Editing a minibinder against Chlorobiales acylphosphatase

The binder covers a patch of Chlorobiales acylphosphatase built largely from loops, along with parts of a helix and nearby strands. This surface offers exposed glycine-rich backbone, aromatic and aliphatic side chains, and positively charged arginines.

Target sequence: MQQRFHVIAEGLVQGVGYRWFIAQAAKRFGLKGFVRNLSDGTVEMDIQGEADRFDAFFAEAKKGPFGAQVLKIRRLQKPATNEFTGFEIRRS

Starting binder, 67 residues: SFEQKSPKEKEKIAEYTKEKATAMLREFERQKGKLSPEKDKLIEEAIEILKGYIKFLEKEIEELKKQ

Here is the predicted structure of the unmutated complex.
Amino acid sequence: MQQRFHVIAEGLVQGVGYRWFIAQAAKRFGLKGFVRNLSDGTVEMDIQGEADRFDAFFAEAKKGPFGAQVLKIRRLQKPATNEFTGFEIRRS
Amino acid sequence: SFEQKSPKEKEKIAEYTKEKATAMLREFERQKGKLSPEKDKLIEEAIEILKGYIKFLEKEIEELKKQ
Repeated sequence: MQQRFHVIAEGLVQGVGYRWFIAQAAKRFGLKGFVRNLSDGTVEMDIQGEADRFDAFFAEAKKGPFGAQVLKIRRLQKPATNEFTGFEIRRS
Repeated sequence: SFEQKSPKEKEKIAEYTKEKATAMLREFERQKGKLSPEKDKLIEEAIEILKGYIKFLEKEIEELKKQ
């Protein structure tokens, strides 16, 4: 079963390779969508994949790479889409 | 809430993060070939991960210097 989440990561998450870390995790779990920096210092994700992959993905996203301090992950489930063909790091 | 850091502050954080990742890469490269085949495979995977991470941090730093 496919699930989709809009996600905001808060903390020291920009300038520490967090987007790269998320992309690596998303590829390992077969998730599609994107990750990008927002101007308010947070990282935004829109991700979709098999429902049973997300617990592990979010555990990794909360951990982050060394140098990151992920204080909060906010997520909102969304209807699935067919717009995603892979996983992309978007520049901001 | 967190305050957004300046580009110069982000650059220093990225430089420090890259320095640490580079030190880890050098240590794994030193250990390569000195352990069991199973552990050597894990080290090779870690080396490739760290190279990708460092390359991404290098691009981040260059972008921050332009701001």

The binder's first helix lies against target L12, Q14 and F66. Its second helix covers target V16, G17 and W20 and reaches R19 and R91, while its N-terminal loop meets target L12, S39 and L71. All structures and binding effects described here come from computation, and none has been measured. Each candidate is made from, and compared with, the best design so far, called the parent.

The first candidate carries K59->E in the second helix, and predicted affinity rises. Neither side chain keeps a regular contact with the target. Elsewhere, binder E60 comes to rest against target G15, and binder Y53 loses its hydrogen bond to the target F66 backbone. These changes do not clearly explain the gain, though a negative charge may suit the target's arginines better. This candidate becomes the parent.

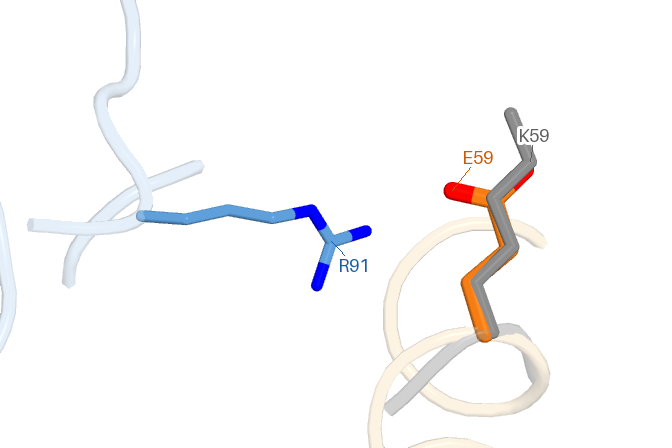
K59->E is shown with target R91, with the old side chain in gray, the new one in orange and the target residue in blue. Throughout, dashed lines are the polar contacts of just the one model drawn; the text counts only contacts that most of the models share.

Combining I13->K with L57->E is predicted to impair binding severely. In the parent, I13 lies against target L12 and L57 against target V16, but the candidate cannot be placed reliably on the target. Putting charges against nonpolar side chains is a plausible cause, although neither edit is isolated. The parent stays.

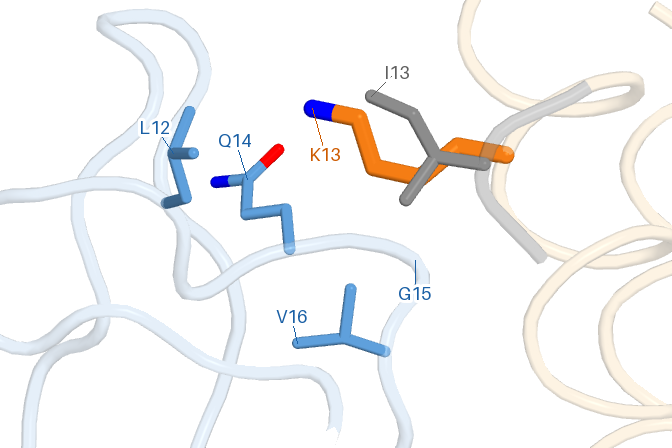
I13->K is shown with target L12, Q14, G15 and V16.

With A14->I in the first helix, predicted affinity falls. The alanine fits against target G15, whereas isoleucine only grazes it and the binder shifts. The binder's N-terminus finds new contacts, but its K10 loses a hydrogen bond to target Q14, and its K5 and Y53 leave target L12 and P65, respectively. There seems to be little room for a larger side chain here, and A14 stays.

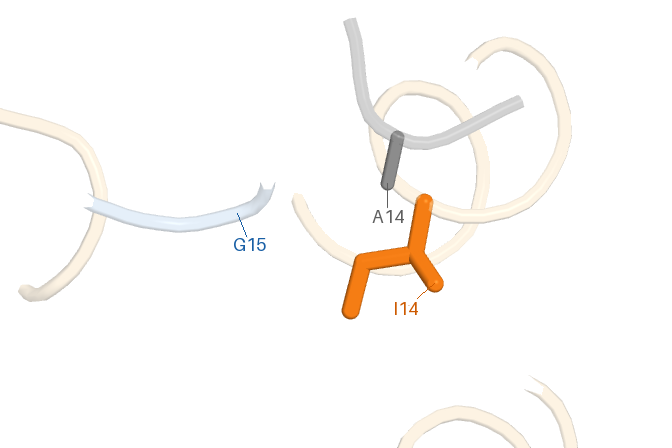
A14->I is shown with target G15.

The pair K10->L and K20->R, both in the first helix, is predicted to improve binding. Binder L10 still rests against target Q14, without the hydrogen bond that lysine made, and binder R20 keeps the contact with target F66. Leucine may be cheaper to bury than lysine, and arginine's flat charged group often suits an aromatic ring, but either edit could be responsible. Both pass into the parent.

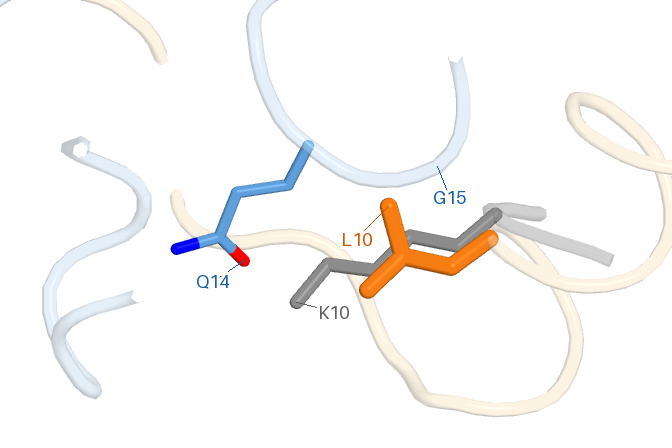
K10->L is shown with target Q14 and G15.

For I13->M with M24->R, the predicted effect is negative. Binder I13 now only skims the target loop from L12 to V16, and methionine makes firmer contact with L12. At binder position 24, however, arginine gives up methionine's packing against target F66 and finds no lasting partner. That loss may outweigh anything gained at position 13. Neither edit is kept.

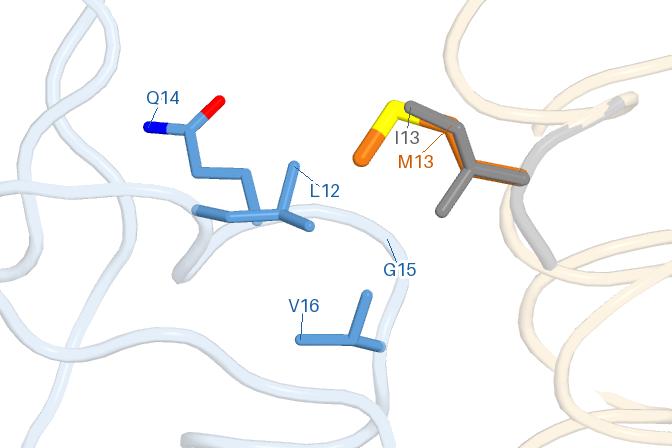
I13->M is shown with target L12, Q14, G15 and V16.

I49->M, in the second helix, leaves predicted affinity about the same. Isoleucine hardly reaches target W20, while the longer methionine settles against it. An added contact need not bring a gain, perhaps because holding a flexible side chain still has its own cost. The parent keeps I49.

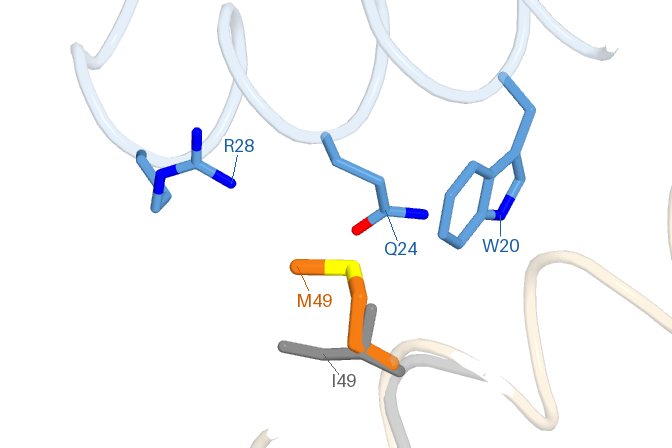
I49->M is shown with target W20, Q24 and R28.

In the N-terminal loop, Q4->H has an essentially neutral predicted effect. Histidine hydrogen-bonds to the backbone of target S39 just as glutamine does, so either polar side chain appears able to fill the role. Binder F56 and E60 also pick up contacts with target R91, without evident benefit. The edit is not carried forward.

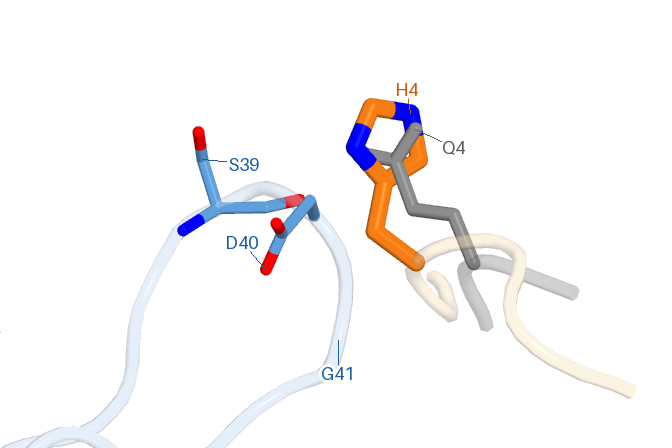
Q4->H is shown with target S39, D40 and G41.

Together, S6->R and Y53->M make little difference to predicted binding. Binder position 6, in the loop, has no persistent target contact in either form. Binder Y53 hydrogen-bonds to the target V16 backbone and lies against G17, W20, P65 and F66, of which methionine keeps only W20 and F66. A new hydrogen bond from binder T17 to the target G15 backbone may offset some of this, though binder A14 loses its own bond there. The parent is unchanged.

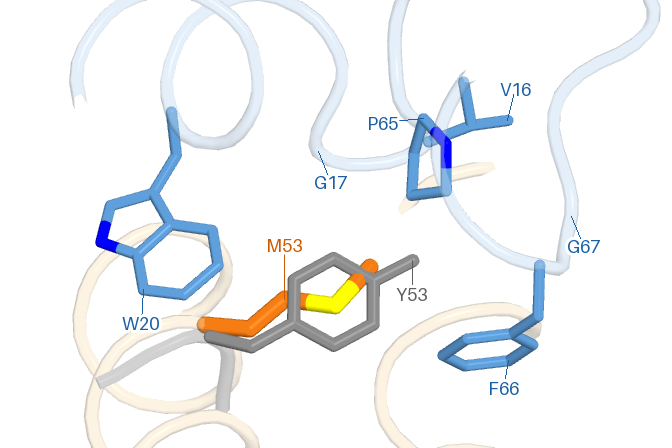
Y53->M is shown with target V16, G17, W20, P65, F66 and G67.

M24->V with E60->L is predicted to destabilize the complex greatly. The parent's M24 rests on target F66 and its E60 forms a salt bridge with target R19; for the candidate, no dependable binding arrangement emerges. Leucine cannot pair with arginine's charge, and valine may be too short to reach the ring. Their shares of the loss are unknown, and both edits are dropped.

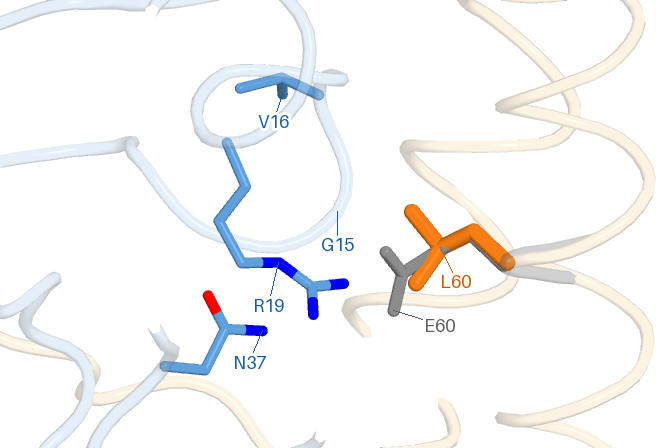
E60->L is shown with target G15, V16, R19 and N37, with the candidate laid onto the parent's pose.

When I13->E is made alone, predicted affinity falls sharply. Glutamate does contact target L12, which isoleucine only brushes, while binder F2 loses its contact with that leucine. The likely problem is that a carboxylate must shed water beside target L12 and V16 with no positive partner to compensate. The parent retains I13.

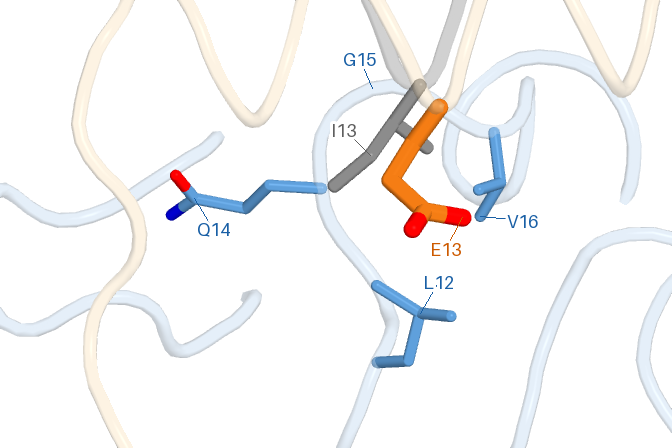
I13->E is shown with target L12, Q14, G15 and V16.

Y53->M on its own leaves predicted binding roughly level. Methionine again holds target W20 and F66 while giving up tyrosine's hydrogen bond and other contacts, and binder F2 and L57 lose some packing too. This suggests that covering the target's aromatic rings is the main job of position 53, and that the hydrogen bond is dispensable. Y53 stays.

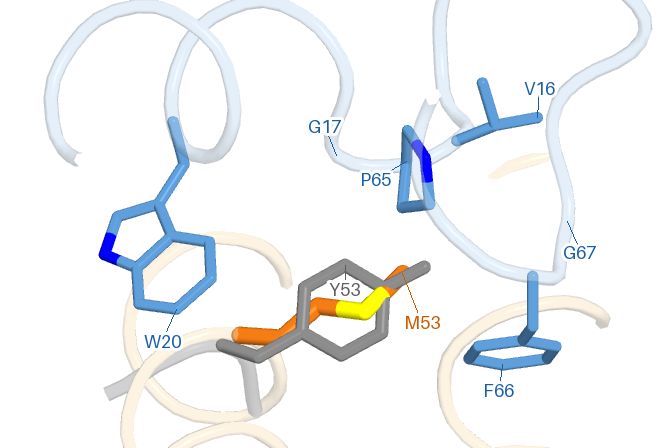
Y53->M is shown with target V16, G17, W20, P65, F66 and G67.

The candidate with F2->L and L57->R is predicted to impair binding. Binder F2 lies against target G11, L12 and L71, whereas leucine merely grazes target Q69. Binder R57 keeps the contact with target V16, adds G17 and hydrogen-bonds to the G15 backbone. The binder shifts, however, and its L10, A14 and R20 lose their respective contacts with target Q14, G15 and F66. Either edit could drive this rearrangement, and neither is kept.

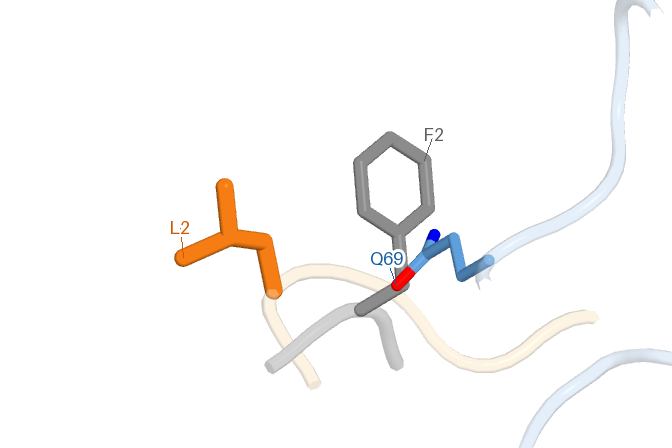
F2->L is shown with target Q69, with the parent laid onto the new pose.

Predicted affinity falls with I13->Q and A14->N. Binder Q13 sits more closely against target G15 and V16 than isoleucine does. Binder N14 touches target G15, but the backbone-to-backbone hydrogen bond that A14 makes there is gone. Farther along, target R91 switches its salt bridge from binder E63 to E60. Crowding at position 14 would agree with A14->I, although a polar group at position 13 may also carry a cost. The parent stands.

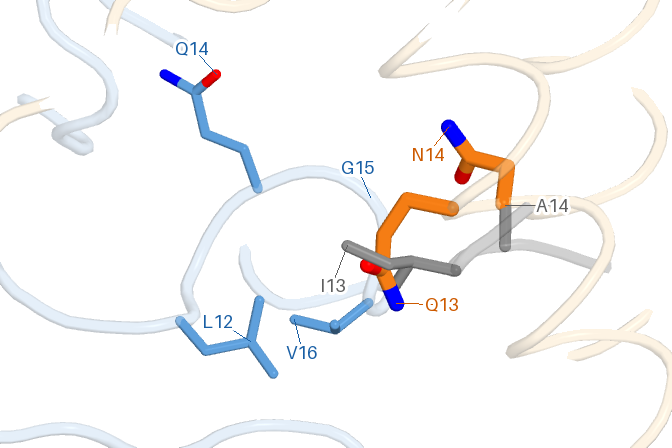
I13->Q and A14->N are shown with target L12, Q14, G15 and V16.

Near the end of the second helix, E63->D produces no appreciable change in predicted affinity. Aspartate preserves the salt bridge with target R91 and also rests against that residue. The long, flexible arginine can apparently accommodate either acid. The parent keeps E63.

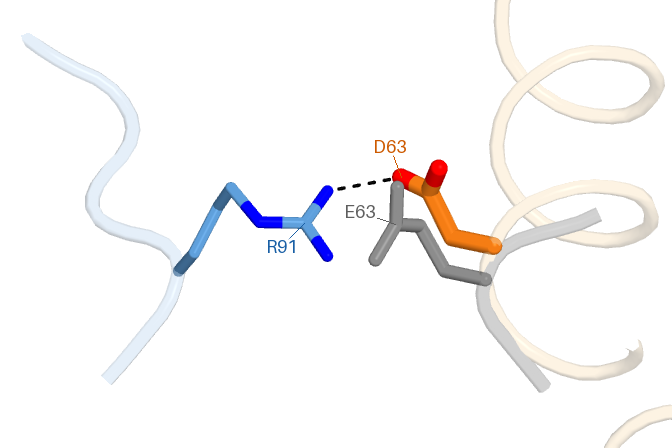
E63->D is shown with target R91.

The predicted effect of E60->R is strongly negative. The parent's glutamate pairs with target R19, and with arginine in its place the binder's position on the target becomes uncertain. Reversing the charge probably turns attraction into repulsion, and because this edit comes alone, the loss can be assigned to position 60. It is discarded.

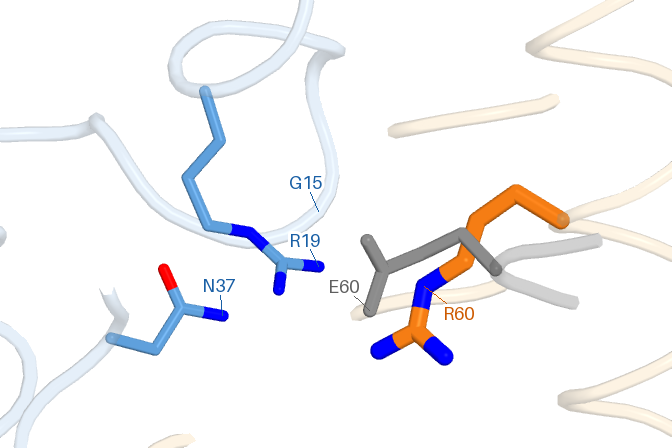
E60->R is shown with target G15, R19 and N37.

F2->D together with A14->H is predicted to destabilize the complex severely. No trustworthy bound structure results, so only the parent's contacts offer clues. Aspartate replaces a ring that lies against target G11, L12 and L71, and histidine adds bulk where the binder backbone bonds to target G15. Either could be disruptive, and both are set aside.

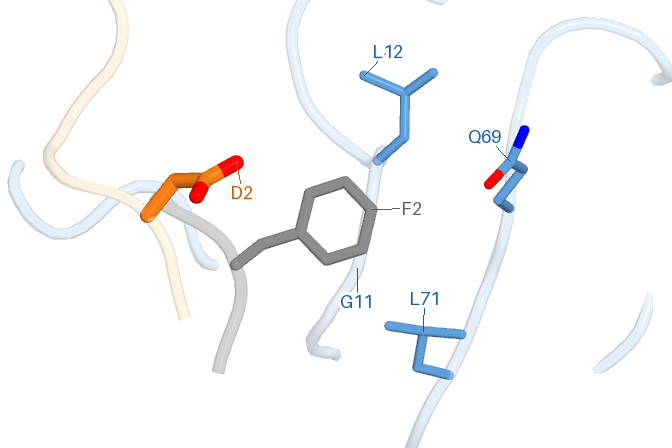
F2->D is shown with target G11, L12, Q69 and L71, with the candidate laid onto the parent's pose.

With E60->Y, predicted affinity falls steeply. The salt bridge to target R19 disappears, and tyrosine makes only glancing contact with target G15, R19 and N37. Since a neutral replacement is also costly, the acid itself appears to matter, beyond simply avoiding a positive charge. E60 remains in the parent.

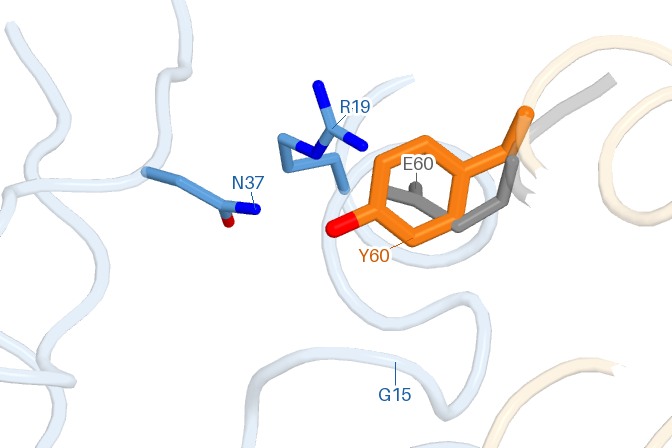
E60->Y is shown with target G15, R19 and N37.

Pairing I13->L with E63->W is predicted to stabilize the complex. Binder L13 nestles against target L12, G15 and V16, which isoleucine only skims. Binder W63 trades the salt bridge with target R91 for packing against it, and binder E60 now pairs with R91 as well as R19. Binder F2 and L57 lose their respective contacts with target L12 and V16. A better nonpolar fit at position 13 and an aromatic face against arginine could both help, but their contributions are not separated. Both edits are kept.

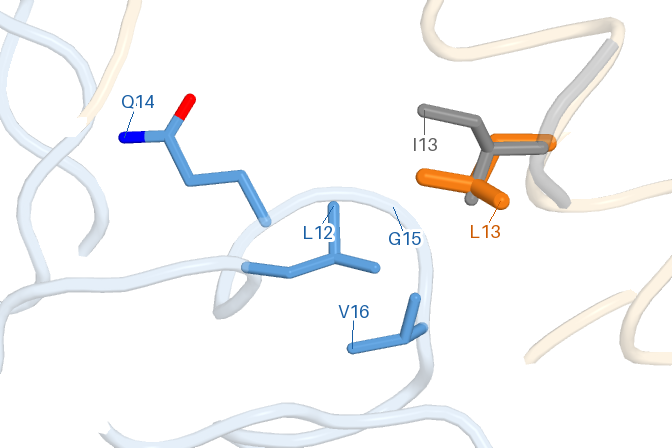
I13->L is shown with target L12, Q14, G15 and V16.

That candidate is the best design overall. It carries K10->L, I13->L, K20->R, K59->E and E63->W, and its predicted binding is far better than that of the starting binder.

Final sequence: SFEQKSPKELEKLAEYTKERATAMLREFERQKGKLSPEKDKLIEEAIEILKGYIKFLEEEIEWLKKQ

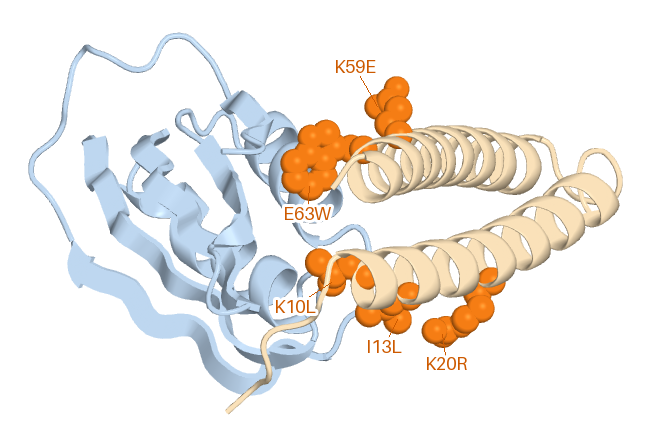
The whole final complex is shown with the target in pale blue, the binder in pale orange and the side chains that differ from the start as orange spheres.

Against this target, the predictions most clearly favor glutamate at binder position 60, facing target R19, and a close fit to the target loop from L12 to V16. That fit calls for a nonpolar side chain at binder position 13, leucine in the best design, and a small one, alanine, at position 14, where the binder backbone meets target G15. They disfavor removing the acid at 60, placing a charge at 13 or adding bulk at 14.

Around this core, the favored design covers target W20 and F66 with binder Y53, supported by F56 on the tryptophan and by R20, A21 and M24 on the phenylalanine. Methionine serves about as well at 53. Keeping binder F2, M24 and L57 looks prudent, though their replacements come only in paired edits.

At the edges, the predictions allow more variety: glutamine or histidine at binder position 4 for the target S39 backbone, leucine at 10 against target Q14, and an acid or, alongside L13, tryptophan at 63 against target R91. They also prefer glutamate to lysine at binder position 59, even without a direct contact.